Side-chain swaps in a minibinder against a Gordonia sortase

The target is a sortase family protein from Gordonia, possibly a single domain of it.

Target sequence: MATEAAAPVELTARGGRAHVDPVATDAGGALIPPTSVARLGWWVDSALPGSGRGTVVITGHIDDSTQGTGFAARFAGMRPGERVTVTTAGGGPVDYRITRVDETDKASGEGSGGLPVAELNRQDGVETLALVTCGGPFIGPPLGYRDNIIAWATRA

Starting binder sequence: MSVSFIEFLEYLAEEMARSGSLDDAGLERVYRRYRERFGGMSLEEFKLHVRSILIFDPDIYRYLMEKAARRR

Folding the sequences together gives this model.
């Protein structure tokens, strides 16, 4: 049966499971993941899992001083070939396989801090999953965490 | 773009401290003031870059919001 494209509701990876909430940019233009570090956020303007096209963007907090380690801390350790399953509101699993994990030092980047702006915003081409969080050492303002981490996956 | 990321953030922080926002008018002011540093990037490319940073980097978003709060 063909997978029906729909909003994600849950992500399973690395022996764990996290609820996925829809997230939109706020009035200031920021995409804020859910407050709970145990949850993930799907950027509502990104592609739908199962659509067959575009980049599906799911983000999460790597940690929080009160709550501890977040689900997104798993993203840095993912390796090519690992499976990630997204359960959608349509009920079907959409399976992905990790292709690479990029960790980019914000301080060494150009004006985007090393963020792959075009790829994260892509609405066409091969359906791709981007799992986004921060990483590396915490170095304080203005960067906070030194690095951006993106685990990339394609349909399995 | 020939500007370092830290310098780029300083330009945005300056505008946040001055006006309290990075709306289209604010971004246009930053772009005009420093456009020779942006290596031929168009205004629309510049806006996309800033918006993407704010979307995907909550640490930087928080930093810039702190600059806005301190103007009070």
């Amino acid at each position: 049966m063909a997978t029906e494209a729909a909003a994600p509701v849950e992500l399973t990876a690395r022996g764990g499971r996290a609820h996925v909430d829809p997230v939109a940019t706020d009035a200031g233009g920021a995409l804020i993941p859910p407050t709970s570090v145990a949850r993930l956020g799907w950027w509502v303007d990104s592609a739908l899992p199962g659509s067959g096209r575009g980049t599906v963007v799911i983000t999460g907090h790597i940690d929080d001083s009160t709550q501890g380690t977040g689900f997104a801390a798993r993203f840095a350790g993912m390796r090519p070939g690992e499976r990630v399953t997204v359960t959608t509101a349509g009920g079907g699993p959409v399976d992905y396989r990790i292709t690479r994990v990029d960790e980019t030092d914000k301080a060494s980047g150009e004006g985007s801090g090393g963020l792959p702006v075009a790829e994260l915003n892509r609405q066409d081409g091969v359906e791709t999953l981007a799992l986004v969080t921060c990483g590396g050492p915490f170095i304080g303002p203005p960067l906070g965490y030194r690095d951006n981490i993106i685990a990339w996956a394609t349909r399995a | 773009m020939s500007v370092s990321f830290i310098e780029f953030l300083e330009y945005l922080a300056e505008e946040m401290a001055r006006s309290g926002s990075l709306d289209d008018a604010g971004l246009e002011r930053v772009y005009r003031r420093y456009r020779e540093r942006f290596g031929g990037m168009s205004l629309e490319e510049f806006k996309l870059h800033v918006r993407s940073i704010l979307i995907f980097d909550p640490d930087i978003y928080r930093y810039l919001m702190e600059k806005a709060a301190r103007r009070r």

All structures and outcomes here are model-based predictions, and none has been tested experimentally.

Mutant 1. Threonine in place of the binder's Ser52 is evaluated, and the result is predicted to bind about as tightly as the running best, here the starting design. From the third helix, either residue rests against target Val117 and hydrogen-bonds to target Asn121. The hydroxyl survives the swap, and the added methyl seems to offer little. Ser52 stays.

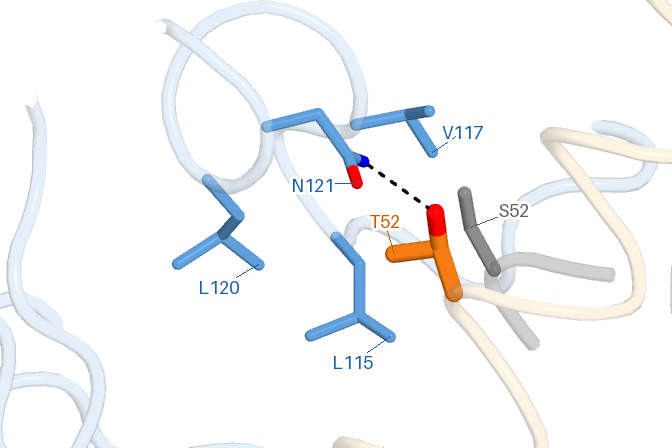
Threonine in place of binder Ser52 near target Val117 and Asn121, with the old side chain gray, the new one orange and target residues blue. These views use one predicted model apiece and draw its polar contacts as dashes; only those that persist from model to model count as bonds in the text.

Mutant 2. The predicted effect on binding of arginine in place of the binder's Phe56 is a reduction. The phenylalanine, on the third helix, lies among target Trp43, Val57, Leu115 and Leu120, while the mutant cannot be placed reliably on the target. These nonpolar neighbors probably offer a charged group nothing to make up for the water it loses.

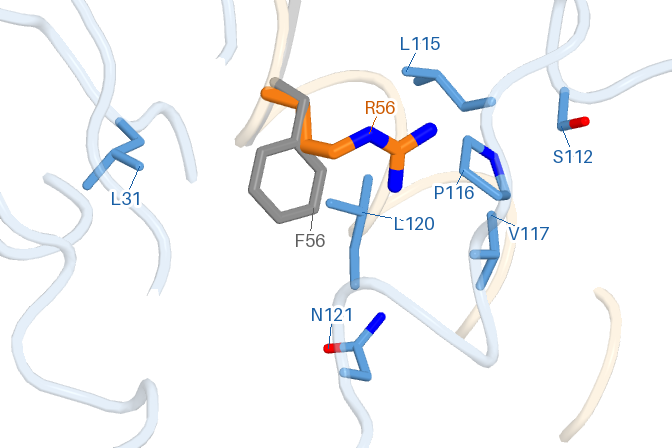
Arginine in place of binder Phe56, overlaid on the earlier pose near target Leu115, Val117 and Leu120.

Mutant 3. With glutamine in place of the binder's Ile53, the interface is expected to bind worse. Ile53 leans from the third helix onto target Ser112, and the mutant's binding geometry is uncertain. That modest contact hardly explains the loss, though a compact, nonpolar side chain may be needed to support the helix against this target loop.

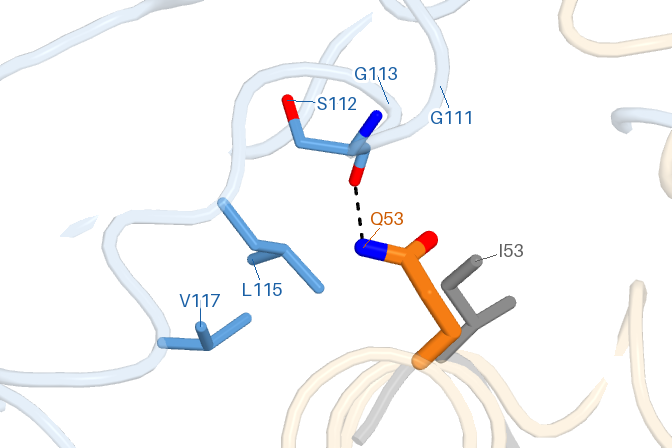
Glutamine in place of binder Ile53, beside target Gly111, Ser112 and Gly113.

Mutant 4. Isoleucine in place of the binder's Ser4 gives a looser predicted binder than the running best. The serine, just before the first helix, only grazes target Gly109, and no dependable complex emerges for the mutant. The contacts leave this unexplained. Serine often caps the start of a helix, a job isoleucine cannot do.

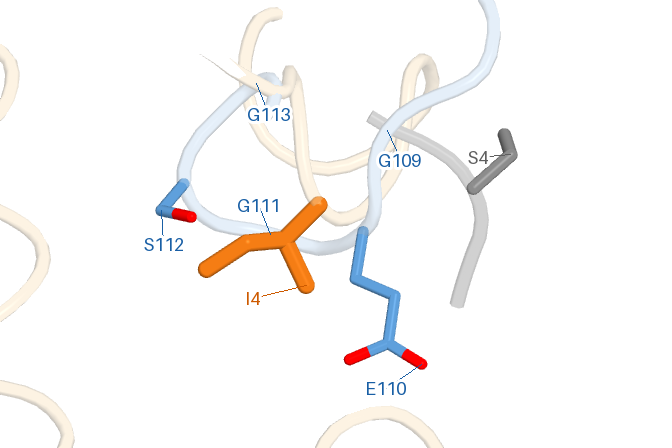
Isoleucine in place of binder Ser4, overlaid on the earlier pose near target Gly109, Glu110 and Gly111.

Mutant 5. Judged against the running best, phenylalanine in place of the binder's Leu9 reduces predicted binding. Leu9, on the first helix, touches target Pro142, whereas the mutant has no well-defined placement. Both side chains are hydrophobic, so the larger, rigid ring may simply fit poorly.

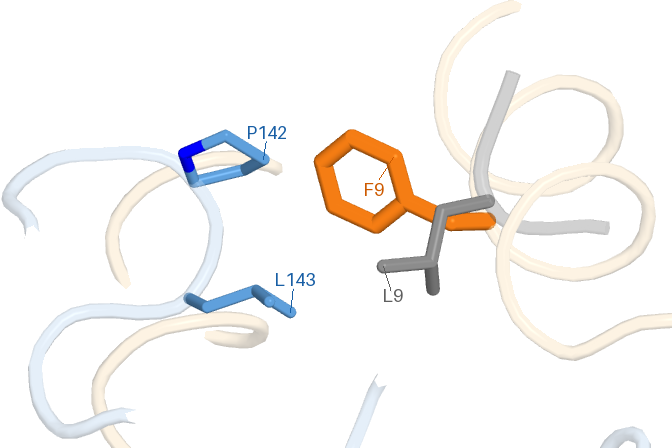
Phenylalanine in place of binder Leu9, near target Pro142 and Leu143.

Mutant 6. For the variant with aspartate in place of the binder's Phe56, modelled binding is worse. The ring's packing with target Trp43, Val57, Leu115 and Leu120 gives way to an unreliable pose. Since arginine also lowers predicted binding, this pocket appears to disfavor charge of either sign.

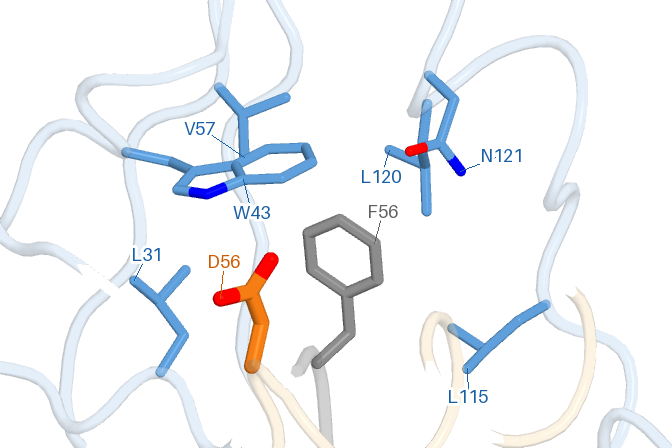
Aspartate in place of binder Phe56, overlaid on the earlier pose near target Trp43, Val57, Leu115 and Leu120.

Mutant 7. Valine in place of the binder's Ile53 yields a binder predicted to be about as tight as the running best. Valine keeps the contact with target Ser112. Elsewhere, binder Pro58 meets target His61 and binder Leu48 leaves target Val117. Set beside glutamine, this suggests that branched, nonpolar character matters more here than exact length. The starting design remains the running best.

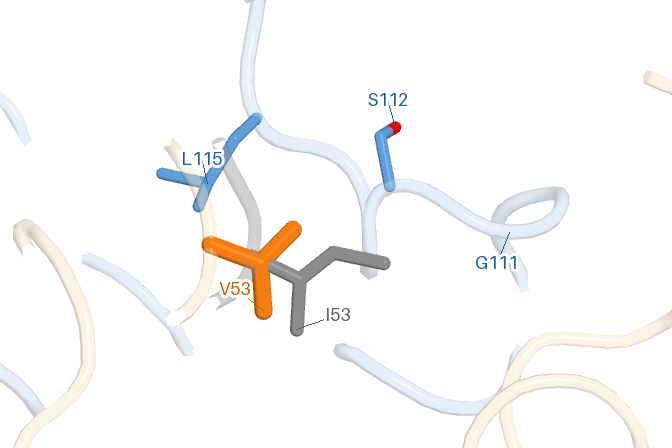
Valine in place of binder Ile53, near target Gly111, Ser112 and Leu115.

Mutant 8. The binder takes glycine in place of Asp23, threonine in place of His49 and histidine in place of Pro58, and the combined effect on predicted binding is an improvement. Asp23, in a loop, has no lasting contact with the target, but Gly23 forms a backbone hydrogen bond with target Gly28, and binder Ser21 and Leu22 also bond to that residue's backbone. Glycine's flexibility may let the loop approach. Thr49, on the third helix, touches target Ser112 as the histidine does.

On the binder's fourth helix, His58 packs against and hydrogen-bonds to target His61, where the proline has no regular partner. Binder Tyr61 trades a hydrogen bond with target Asp26 for one with the backbone of target Leu31. No single swap can be given the credit, and all three are carried forward in the new running best.

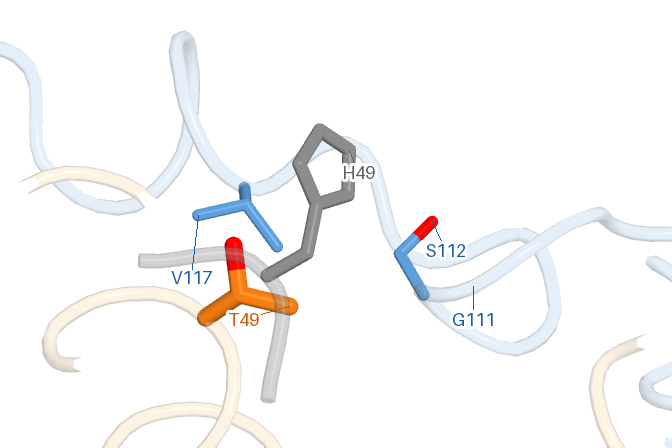
Threonine in place of binder His49, near target Gly111, Ser112 and Val117.

Mutant 9. With histidine in place of the binder's Phe5, the interface is predicted to bind worse. Phe5, on the first helix, lies against target Lys106, the loop from Gly111 to Gly113, and Leu143. Histidine adds contact with target Glu110 and hydrogen bonds to the backbone of target Gly109, Gly111 and Gly113, but loses Leu143. The binder loop's bonds to target Gly28 also disappear. The new polar contacts apparently do not repay the loss of a nonpolar ring spanning separate target loops.

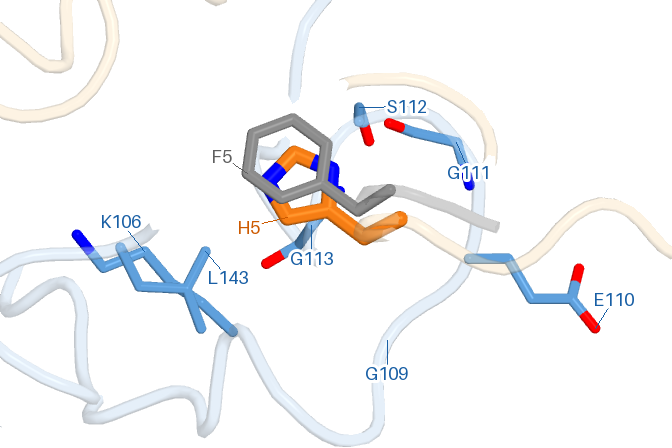
Histidine in place of binder Phe5, among target Lys106, Gly109 to Gly113, and Leu143.

Mutant 10. Valine in place of the binder's Ile6 is evaluated, and the result is expected to bind about as tightly as the running best. On the first helix, isoleucine touches target Leu143, while valine touches the adjacent Pro142. One small hydrophobic contact seems to stand in for the other. Ile6 stays.

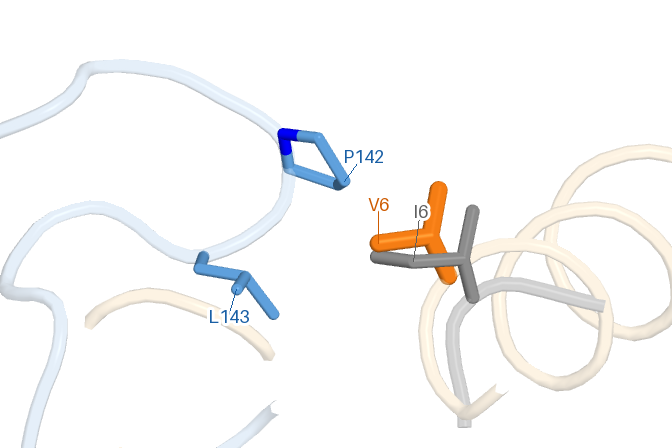
Valine in place of binder Ile6, beside target Pro142 and Leu143.

Mutant 11. The computed effect on binding of valine in place of the binder's Ile60 is an improvement. Either residue reaches from the fourth helix to target Leu143. Binder His58 gains contact with target Thr59, and binder Met65 with target Ala30. Meanwhile binder Leu9 leaves target Pro142, and binder Ser21 and Gly23 lose their bonds to target Gly28. These mixed changes give no clear explanation, although a shorter side chain may let the helix settle closer. Val60 joins the running best.

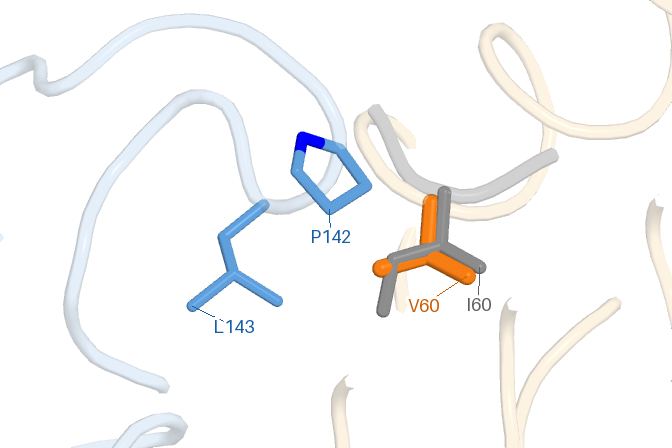
Valine in place of binder Ile60, beside target Pro142 and Leu143.

Mutant 12. For the binder with tyrosine in place of Phe5, leucine in place of Ile55 and glutamate in place of Tyr63, predicted binding is far worse. In the running best, Phe5 spans target Lys106, Gly111 to Gly113, and Leu143. Ile55, on the third helix, meets target Thr25 and Trp43, and Tyr63, on the fourth, covers target Pro141 and Pro142. The mutant has no trustworthy pose. An extra hydroxyl, altered branching or a charge facing the prolines could each be costly, but their effects cannot be separated.

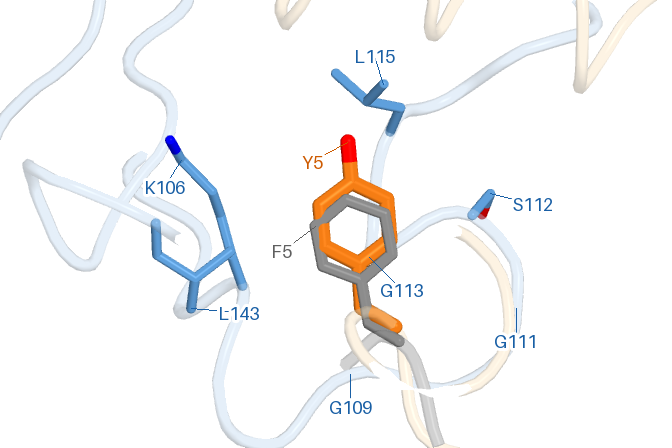
Tyrosine in place of binder Phe5, near target Lys106, Gly111 to Gly113, and Leu143.

Mutant 13. Leucine in place of the binder's Ser21 makes a looser predicted binder than the running best. The loop serine only brushes target Ala27 and Gly28, and leucine merely skims Gly28. Binder Ile6 loses target Pro142, and binder Met65 loses target Ala30. The larger side chain finds no pocket to fill, though the local contacts say little about why the design suffers.

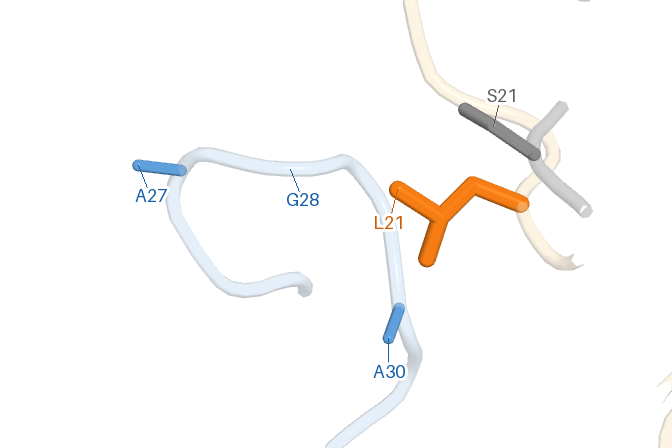
Leucine in place of binder Ser21, near target Ala27, Gly28 and Ala30.

Mutant 14. Histidine in place of the binder's Phe5, now in the design carrying Val60, causes a large reduction in predicted binding. Histidine again bonds to the backbone of target Gly111 and Gly113, and again gives up Leu143. Binder Ser2 and Val3 gain hydrogen bonds to target Glu110 and Gly111, respectively, while binder Ile6 loses target Pro142 and binder Leu22 loses target Gly28. The repeat strengthens the inference that nonpolar packing is worth more here than added hydrogen bonds.

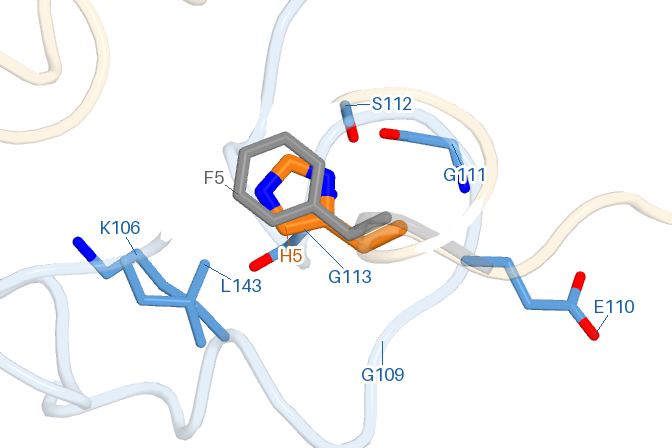
Histidine in place of binder Phe5, with target Lys106, Glu110 to Gly113, and Leu143.

Mutant 15. With histidine in place of the binder's Thr49, restoring the original residue, the interface is predicted to bind about the same. Histidine keeps target Ser112 and adds packing and a hydrogen bond to the backbone at target Gly111. However, binder Leu48, Val60 and Met65 lose their contacts with the target. This suggests that the gain in mutant 8 owes more to its other swaps. Thr49 stays.

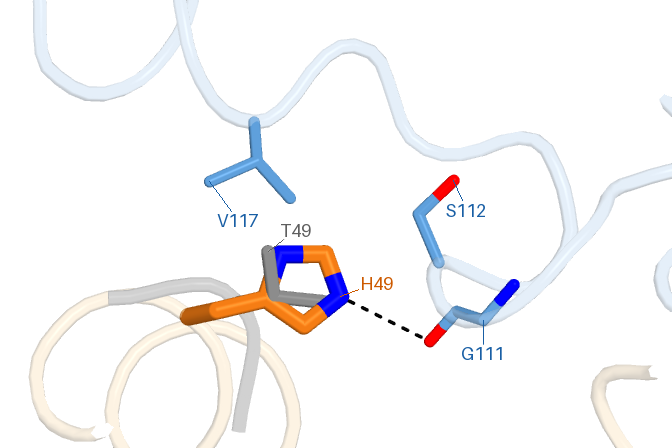
Histidine in place of binder Thr49, near target Gly111, Ser112 and Val117.

Mutant 16. Glycine in place of the binder's Leu54 is evaluated, and the result is predicted to bind much more loosely than the running best. Leu54 rests on target Gly29, and the mutant's position on the target is uncertain. So small a contact seems insufficient to explain the drop. Glycine may also destabilize the third helix, which presents binder Ile55 and Phe56 to the target.

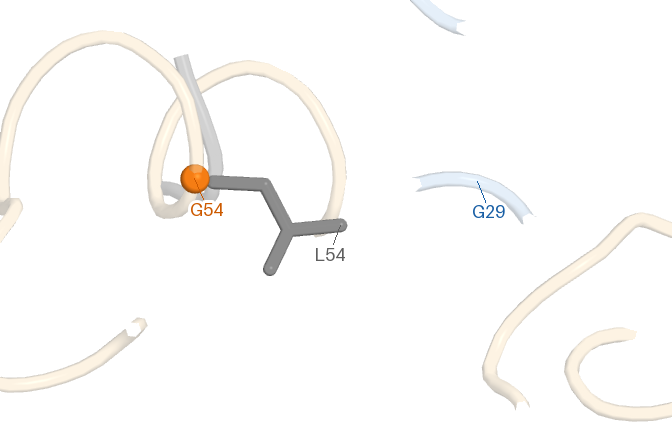
Glycine in place of binder Leu54, beside target Gly29.

Mutant 17. The effect of leucine in place of the binder's Phe56 is an improvement in predicted binding. Leucine keeps target Trp43 and Val57, and exchanges Leu115 and Leu120 for Thr59 and Val132, both on target strands. Binder Ser52 shifts its packing from target Val117 to Trp43, and binder Ile55 gains target Ala24. Unlike arginine and aspartate, leucine keeps the site nonpolar, and its branched shape may sit against the strands better than a flat ring. Leu56 enters the running best.

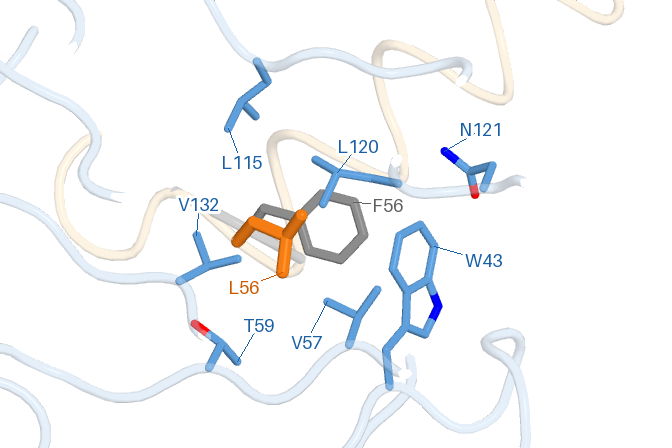
Leucine in place of binder Phe56, among target Trp43, Val57, Thr59, Leu115, Leu120 and Val132.

Mutant 18. For the binder with glycine in place of Phe5, threonine in place of Leu54 and leucine in place of Asp57, modelled binding is far worse. Gly5 makes backbone hydrogen bonds with target Ala107, Ser112 and Gly113, but the ring's packing is gone. Thr54 leaves target Gly29 and only grazes Thr25. Leu57, in the loop after the third helix, touches target Lys106, Gly113 and Leu115 but cannot form aspartate's salt bridge to Lys106. The binder shifts on the target, and its Ser52 and Leu56 lose target Trp43. Any of the swaps could contribute.

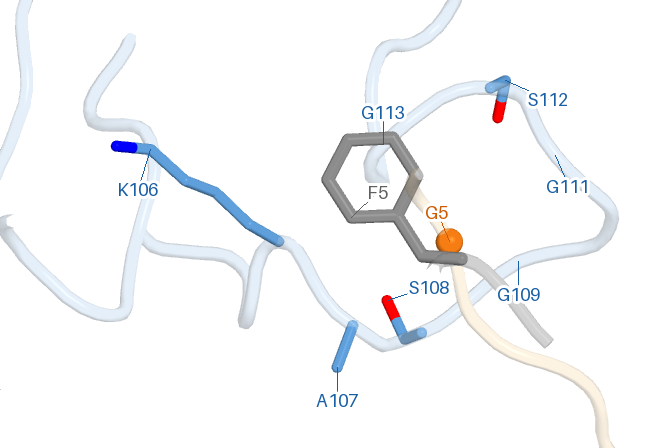
Glycine in place of binder Phe5, near target Lys106, Ala107, Ser112 and Gly113.

Mutant 19. Asparagine in place of the binder's Asp59 gives a binder predicted to be about as tight as the running best. This fourth-helix residue still touches target Gly144 but loses its hydrogen bond to the backbone of target Tyr145, while binder His58 regains contact with target Thr59. Neither the charge nor that bond appears essential. Asp59 stays.

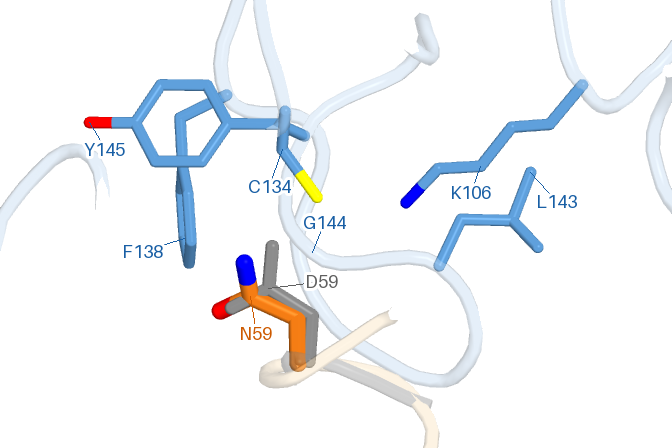
Asparagine in place of binder Asp59, near target Lys106, Gly144 and Tyr145.

The overall best is mutant 17, which carries Gly23, Thr49, Leu56, His58 and Val60. It is predicted to bind far better than the starting design, with a confidently modelled interface.

Final binder sequence: MSVSFIEFLEYLAEEMARSGSLGDAGLERVYRRYRERFGGMSLEEFKLTVRSILILDHDVYRYLMEKAARRR

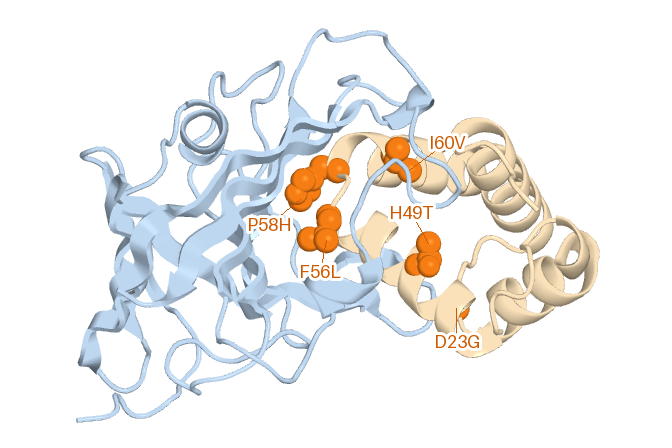
The whole final complex, with the target pale blue, the binder pale orange and the side chains that differ from the start as orange spheres.

The predictions favor a binder built around nonpolar anchors. Binder position 56 wants an uncharged, hydrophobic side chain against target Trp43, Val57, Thr59 and Val132, with leucine preferred to phenylalanine and Ile55 packing alongside. Position 5 favors phenylalanine, reaching from target Lys106 and the Gly111 to Gly113 loop across to Leu143. Branched nonpolar residues suit the surroundings: isoleucine or valine at binder positions 6 and 53, valine at 60, and leucine at 9 and 54.

The favored design also keeps a small hydroxyl side chain at binder position 52 for target Asn121, and a flexible binder loop beside target Gly28. Binder Asp57 pairs with target Lys106, binder His58 bonds to target Thr59 and His61, and binder Tyr63 covers target Pro141 and Pro142, though none of these three is changed on its own. Binder positions 49 and 59 tolerate the polar alternatives tried.

The predictions argue against charge at binder position 56, glutamine at 53, glycine at 54, a ring at 9, and bulky hydrophobic replacements for the serines at 4 and 21. They also disfavor histidine at position 5, even though it adds hydrogen bonds to the target.